# Shaping a nanobody against a putative transcriptional regulator

The target is a putative transcriptional regulator from Gammaproteobacteria, possibly just one domain of it. Its binding site combines helices, a short strand and neighbouring loops.

Target: MKARIGIMSEQLIRIRLLAVAQGKYKPQENEPKIWYTSINAISQILRPENIELLRLMDSERPESLTKLSELTGRAKSNLSNTLKVLSEKGFVRLEQGNGKSLKPVALYTDFEIITDSELEHYLLQISIEQSAA

Starting nanobody: QVQLVETGGGLVQAGGSLRLSCAASGSTSGIVLMGWFRQAPGKEREFVATIFTTFPLTYYADSVKGRFTISRDNGKNMVYLQMHSLKPEDTAIYYCAAISIDSSGGLLIKDYWGQGTQVTVSS

The predicted pose of the binder on its target:
Amino acid sequence: MKARIGIMSEQLIRIRLLAVAQGKYKPQENEPKIWYTSINAISQILRPENIELLRLMDSERPESLTKLSELTGRAKSNLSNTLKVLSEKGFVRLEQGNGKSLKPVALYTDFEIITDSELEHYLLQISIEQSAA
Amino acid sequence: QVQLVETGGGLVQAGGSLRLSCAASGSTSGIVLMGWFRQAPGKEREFVATIFTTFPLTYYADSVKGRFTISRDNGKNMVYLQMHSLKPEDTAIYYCAAISIDSSGGLLIKDYWGQGTQVTVSS
Repeated sequence: MKARIGIMSEQLIRIRLLAVAQGKYKPQENEPKIWYTSINAISQILRPENIELLRLMDSERPESLTKLSELTGRAKSNLSNTLKVLSEKGFVRLEQGNGKSLKPVALYTDFEIITDSELEHYLLQISIEQSAA
Repeated sequence: QVQLVETGGGLVQAGGSLRLSCAASGSTSGIVLMGWFRQAPGKEREFVATIFTTFPLTYYADSVKGRFTISRDNGKNMVYLQMHSLKPEDTAIYYCAAISIDSSGGLLIKDYWGQGTQVTVSS
């Protein structure tokens, strides 16, 4: 499954929020549903080792953190920390397994990083019109 | 992840009233904006109303001002759309929407949509 991730400055993202709230901008069905403020911000999350982990989880579908530790050769504490971050950022879901174990589920295995200068110009124009009132 | 579920749609005669509800569940603490959009058959989805979660700032489409009221339950991540003086032109699928912000480790913005609830206004 592929994530479409938009990149837009914090200023523009906040302009978009207000424009959506005011009905001045309608999010398009084909635009990203996930936005980060920079490529550097997303790169701290989607490092090669984390992408490899997501793909392994999708292909092997481990039933527990213990099984994932066996598959990866990584310590469970290290994996737990990584999975917590990925879950907080919306790339992993932790499902209730049998007993006390949580089943880690990858939500995405492929990624598109998108910048959209036309959208940015449009949002800036909306912002200028609002402040000129 | 956030899940949005709409309820309260149905059939009503022109001039009648309905109240739509939207329940947000999951990781809801980051939600900053909730609202309603609608889509009539063969038409594009259009803005109806929005409300911020941190204070009661609301916005309405011109076509619903004075007839519809958006509100929220502070403790429950519930948003309501009270509709009065309904017209056949209000017939549509009504979608709940939310925008969340997560500022930990970089700014992350996510848009969420519900599955929609049908409102039909007969003459």

Every structure and binding outcome here comes from computation rather than experiment. Residues are numbered sequentially along each chain, not by an antibody scheme. All substitutions are in the nanobody, and each variant is compared with the parent sequence, meaning the best design so far.

## CDR3 and CDR2 along the strand and helix

Q: Phe52 in CDR2 rests on target Ala21. In CDR3, Leu107 touches target Glu10 and Thr37, while Asp111 forms a salt bridge with target Arg16. Would F52E/L107I/D111E be a step backward?

A: Yes, predicted binding worsens sharply, and no reliable complex emerges. A carboxylate against nonpolar Ala21 may be costly, though the three substitutions cannot be separated.

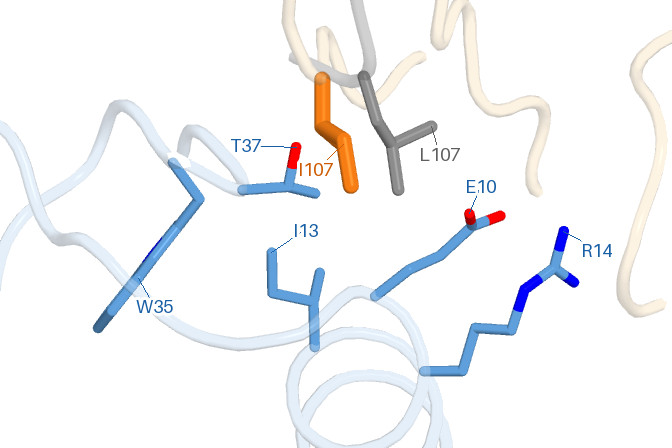
L107I near target Glu10, Ile13 and Thr37, with old side chains gray, new ones orange and target residues blue. Only one of the repeated predictions is pictured each time, with dashes for its possible hydrogen bonds; a bond that most other predictions lack is treated as absent in the text.

Q: Leu108 packs against target Tyr36 and Lys89. Ile109 contacts target Ile13 and Trp35, pairing backbones with the latter. True or false: L108V/I109L changes binding very little.

A: False; predicted binding improves. Val108 keeps only Tyr36, Leu109 preserves its contacts, and binder Leu107 gains target Ile13. The reshaped hydrophobic pair may seat the loop better. This variant becomes the parent sequence.

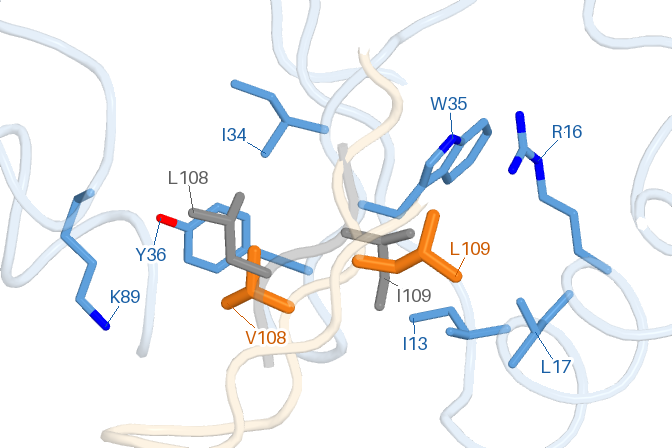
L108V/I109L beside target Ile13, Trp35 and Tyr36.

Q: Gly105 in CDR3 has no stable contact, while Asp111 bridges to target Arg16 near the like-charged Glu31. What is G105E/D111E likely to do to binding?

A: Likely nothing, by the prediction, so the parent sequence stays. Glu105 only grazes target Ala41 and Gln44. Glu111 keeps the salt bridge, suggesting that either acid can serve.

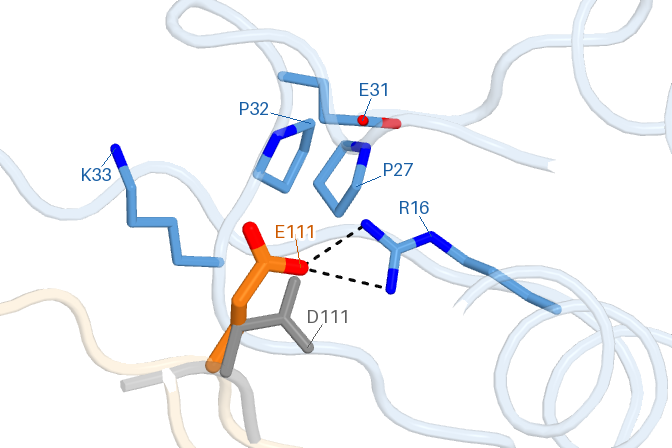
D111E with target Arg16, Glu31 and Lys33.

Q: Phe52 covers target Ala21, and Leu109 lies against target Ile13 and Trp35. True or false: F52K/L109W strengthens binding.

A: False; computed binding gets much weaker. Lys52 scarcely reaches target Leu18 and Ala21. Trp109 retains its contacts, but binder Leu107 loses target Ile13. Lost hydrophobic cover or crowding could be responsible.

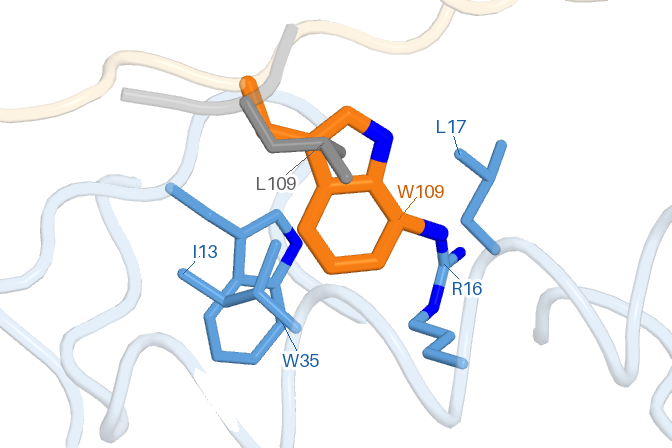
L109W among target Ile13, Leu17 and Trp35.

Q: Ile101 in CDR3 brushes target Leu17, and Leu107 touches target Glu10, Ile13 and Thr37. Would I101T/L107M set the binder back?

A: Yes, modelled binding worsens. Thr101 makes no lasting contact, and Met107 gains a backbone hydrogen bond to Thr37 but loses Ile13. Thinner hydrophobic packing plausibly outweighs the new bond.

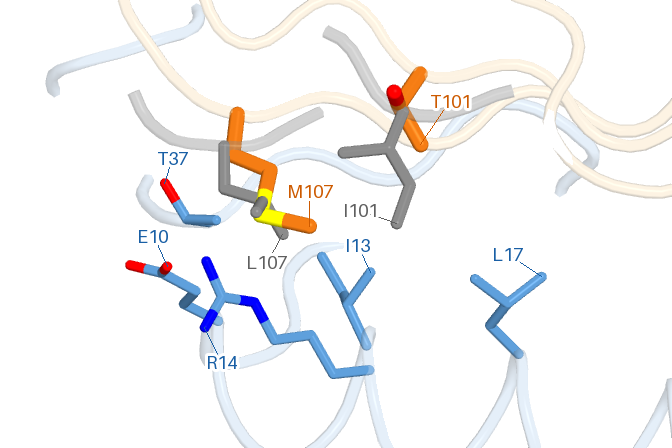
I101T/L107M near target Ile13, Leu17 and Thr37.

Q: Ile101 sits at the edge of target Leu17, and Leu109 packs on target Ile13 and Trp35. True or false: I101W/L109E makes little difference.

A: False; predicted binding deteriorates greatly, leaving no dependable pose. Glu109 would put charge in a hydrophobic patch, and the bulk of Trp101 may also hurt.

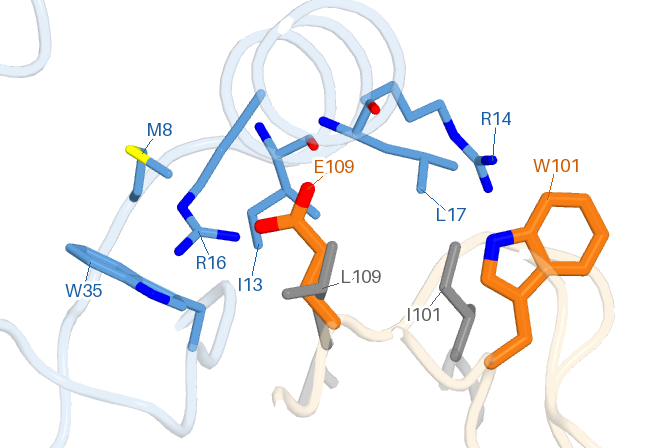
I101W/L109E overlaid on the parent's pose, near target Ile13, Leu17 and Trp35.

## The Ala21 patch and the CDR3 contacts

Q: Leu33 in CDR1 touches target Leu17 and Ala21. Thr50 in CDR2 hydrogen-bonds to that alanine's backbone. What should we expect from L33F/T50V?

A: Much weaker predicted binding, with no convincing complex. Valine lacks the hydroxyl for that bond, a plausible cause, though Phe33 may contribute.

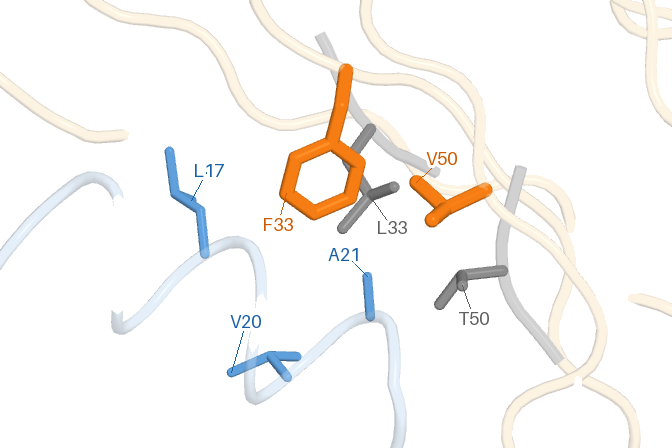
L33F/T50V facing target Leu17, Val20 and Ala21.

Q: Tyr59 in CDR2 lies on target Ala21 and Gln22, and Val108 on target Tyr36. True or false: Y59L/V108F tightens binding.

A: False; modelled binding is far weaker, and the pose becomes uncertain. Leu59 gives up a flat aromatic surface, while Phe108 may be too large beside Tyr36.

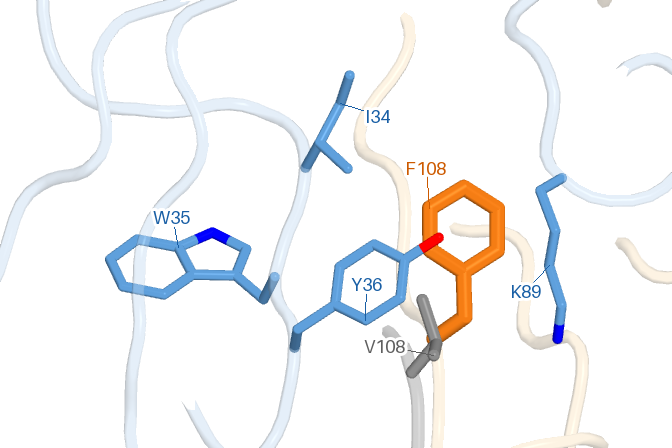
V108F beside target Trp35, Tyr36 and Lys89.

Q: In CDR3, Asp102 pairs with target Lys89 and Asp111 with target Arg16. Would D102R/D111N be a step backward?

A: Yes, a large one in the prediction, which finds no trustworthy pose. Both salt bridges become impossible, and Arg102 would probably repel Lys89.

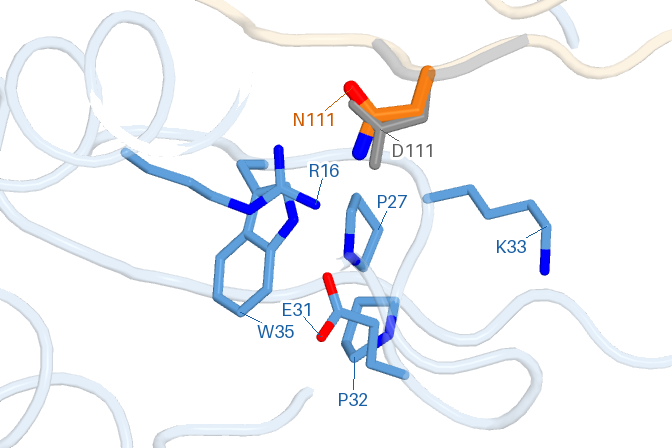
D111N overlaid on the parent's pose, near target Arg16, Glu31 and Lys33.

Q: Leu33, Phe52 and Tyr59 surround target Ala21. True or false: L33W/F52L/Y59F leaves binding nearly unchanged.

A: False; computed binding declines. Trp33 adds target Val20 and a hydrogen bond to the target Leu17 backbone, and Phe59 holds its contacts. However, Leu52 falls away from Ala21, and framework Trp113 loses target Pro27. These losses may outweigh the gains.

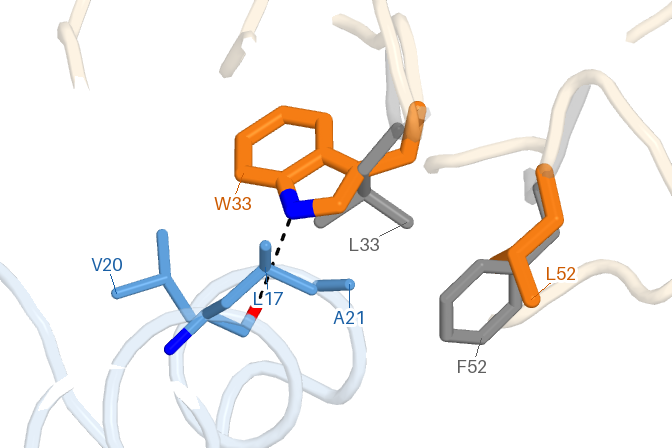
L33W/F52L around target Leu17, Val20 and Ala21.

Q: Leu107 contacts target Glu10, Ile13 and Thr37, Val108 touches target Tyr36, and Asp111 binds target Arg16. What is L107Y/V108F/D111Y likely to do?

A: Likely diminish binding severely, as modelling yields no credible complex. Three rings may overcrowd the loop, and tyrosine cannot replace the salt bridge.

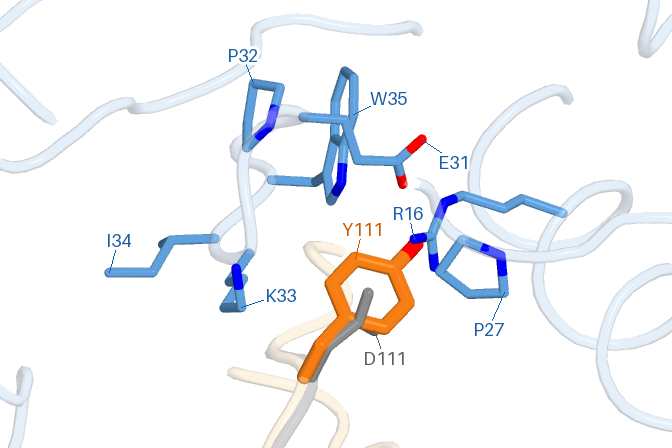
D111Y overlaid on the parent's pose, near target Arg16, Pro27 and Lys33.

Q: Thr50 hydrogen-bonds to the target Ala21 backbone, and Gly105 has no regular partner. True or false: T50S/G105N strengthens binding.

A: False; predicted binding is essentially unchanged, and the parent sequence stays. Ser50 keeps the bond, suggesting that the hydroxyl matters more than the methyl. Asn105 only skims target Ala41 and Lys89.

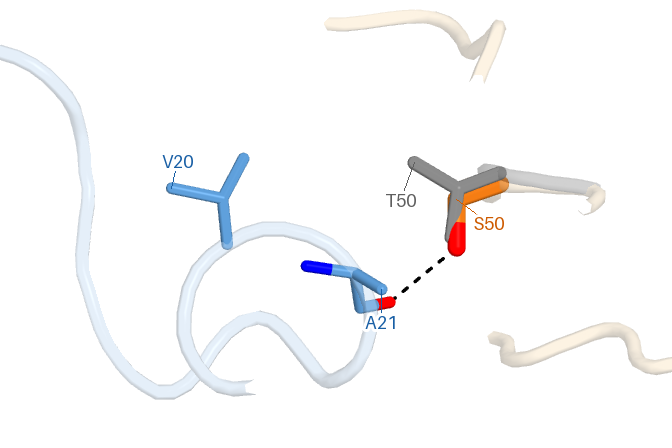
T50S next to target Val20 and Ala21.

## The base and tip of CDR3

Q: Ile99 packs against target Leu17 and Val20, Ile101 grazes Leu17, and Gly105 is free. Would I99F/I101L/G105E be a step backward?

A: No, a predicted step forward. Phe99 extends to target Pro27, Leu101 settles onto Leu17, and Glu105 hardly touches target Ala41. Broader hydrophobic packing is the likely reason, though no substitution is isolated. All three enter the parent sequence.

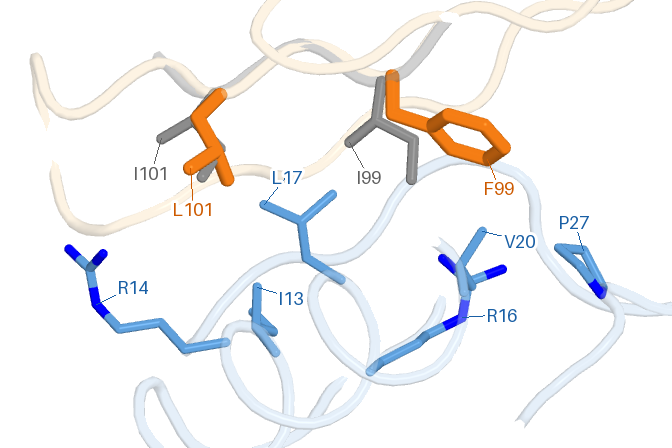
I99F/I101L with target Leu17, Val20 and Pro27.

Q: Phe99 spans target Leu17, Val20 and Pro27, Val108 meets target Tyr36, and Asp111 pairs with target Arg16. True or false: F99Y/V108I/D111F changes binding very little.

A: False; modelled binding deteriorates steeply, without a reliable pose. Removing the acid at 111 is again a suspect, although the other substitutions may share the blame.

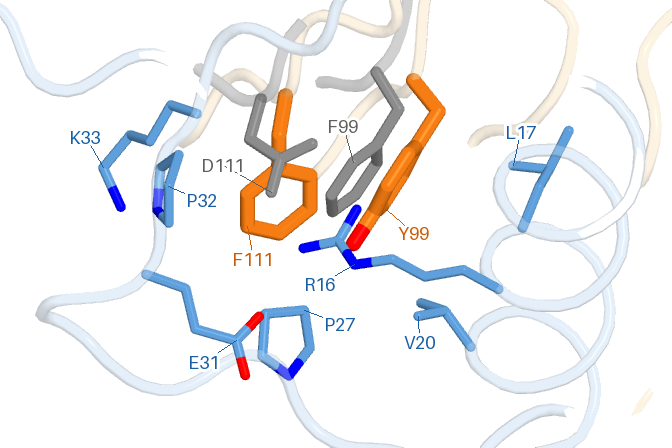
F99Y/D111F near target Arg16, Val20 and Pro27.

Q: Val108 rests on target Tyr36. Leu109 packs against target Ile13 and Arg16 and pairs backbones with target Trp35. What is V108T/L109I likely to do?

A: Likely diminish binding greatly; no secure pose is predicted. The starting design accommodated Ile109, so suspicion falls on polar Thr108 against Tyr36, or on the combination.

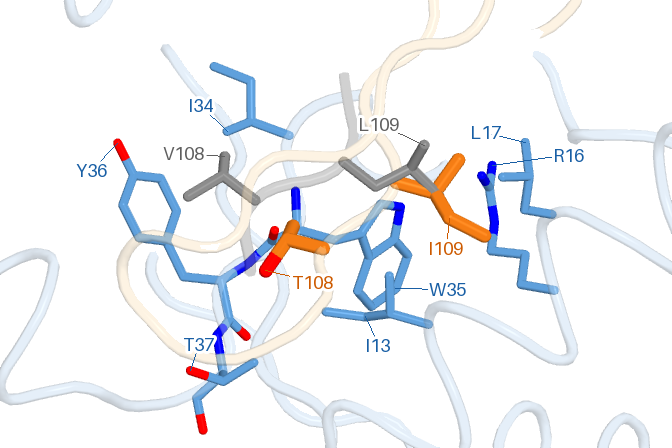
V108T/L109I overlaid on the parent's pose, along target Ile13, Trp35 and Tyr36.

Q: Ser104 hydrogen-bonds to target Lys89, and Leu107 touches target Glu10, Ile13 and Arg14. True or false: S104D/L107I strengthens binding.

A: True, predicted binding improves. Asp104 forms a salt bridge with Lys89 and packs on target Tyr36. Ile107 and Glu105 gain backbone hydrogen bonds to target Thr37, although Phe99 and Leu101 lose target Leu17. A better anchored tip probably compensates. Both substitutions are kept. L107I also appeared in the first variant, which points to F52E as the likelier problem there.

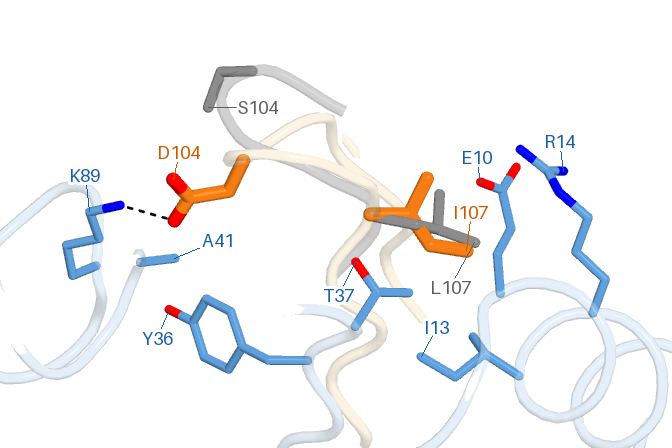
S104D/L107I with target Tyr36, Thr37 and Lys89.

Q: Phe52 packs on target Ala21, and Asp111 engages target Arg16 and Lys33. Would F52M/D111I be a step backward?

A: Yes, computed binding worsens drastically, and no firm pose remains. Losing the ring, the salt bridge or both could explain it.

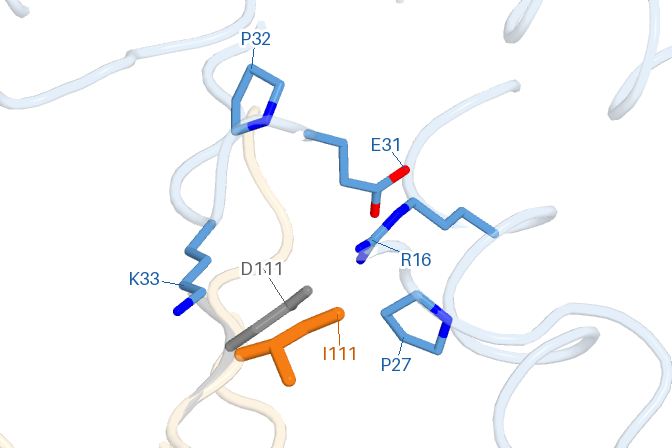
D111I overlaid on the parent's pose, near target Arg16, Glu31 and Lys33.

## The whole interface

The best design carries I99F/I101L/S104D/G105E/L107I/L108V/I109L, all in CDR3. It has a confidently modelled interface and is predicted to bind far better than the starting nanobody.

Final nanobody: QVQLVETGGGLVQAGGSLRLSCAASGSTSGIVLMGWFRQAPGKEREFVATIFTTFPLTYYADSVKGRFTISRDNGKNMVYLQMHSLKPEDTAIYYCAAFSLDSDEGIVLKDYWGQGTQVTVSS

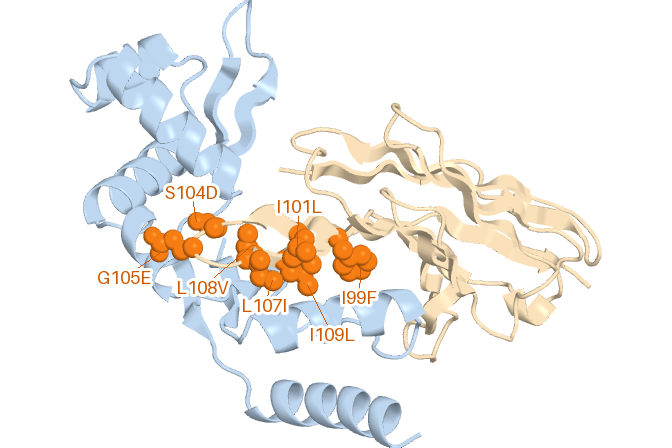
The final complex, with the target pale blue, the binder pale orange and the changed side chains as orange spheres.

The predictions favor a CDR3 whose backbone pairs with target Lys33, Trp35 and Thr37, carrying the compact hydrophobic residues Ile107, Val108 and Leu109 against target Ile13 and Tyr36. They favor acids on either side: Asp104 for target Lys89, and Asp or Glu at 111 for target Arg16. Phe99 suits target Val20 and Pro27, while position 105 appears tolerant.

Around target Ala21, they favor Leu33, Phe52, Tyr59 and a small hydroxyl side chain at 50.

Because substitutions came in groups, the warnings are inferences. Variants fare worse in the predictions when they remove the acid at 111, replace Phe52, lose the hydroxyl at 50, or put aromatic, polar or charged side chains at 107 to 109.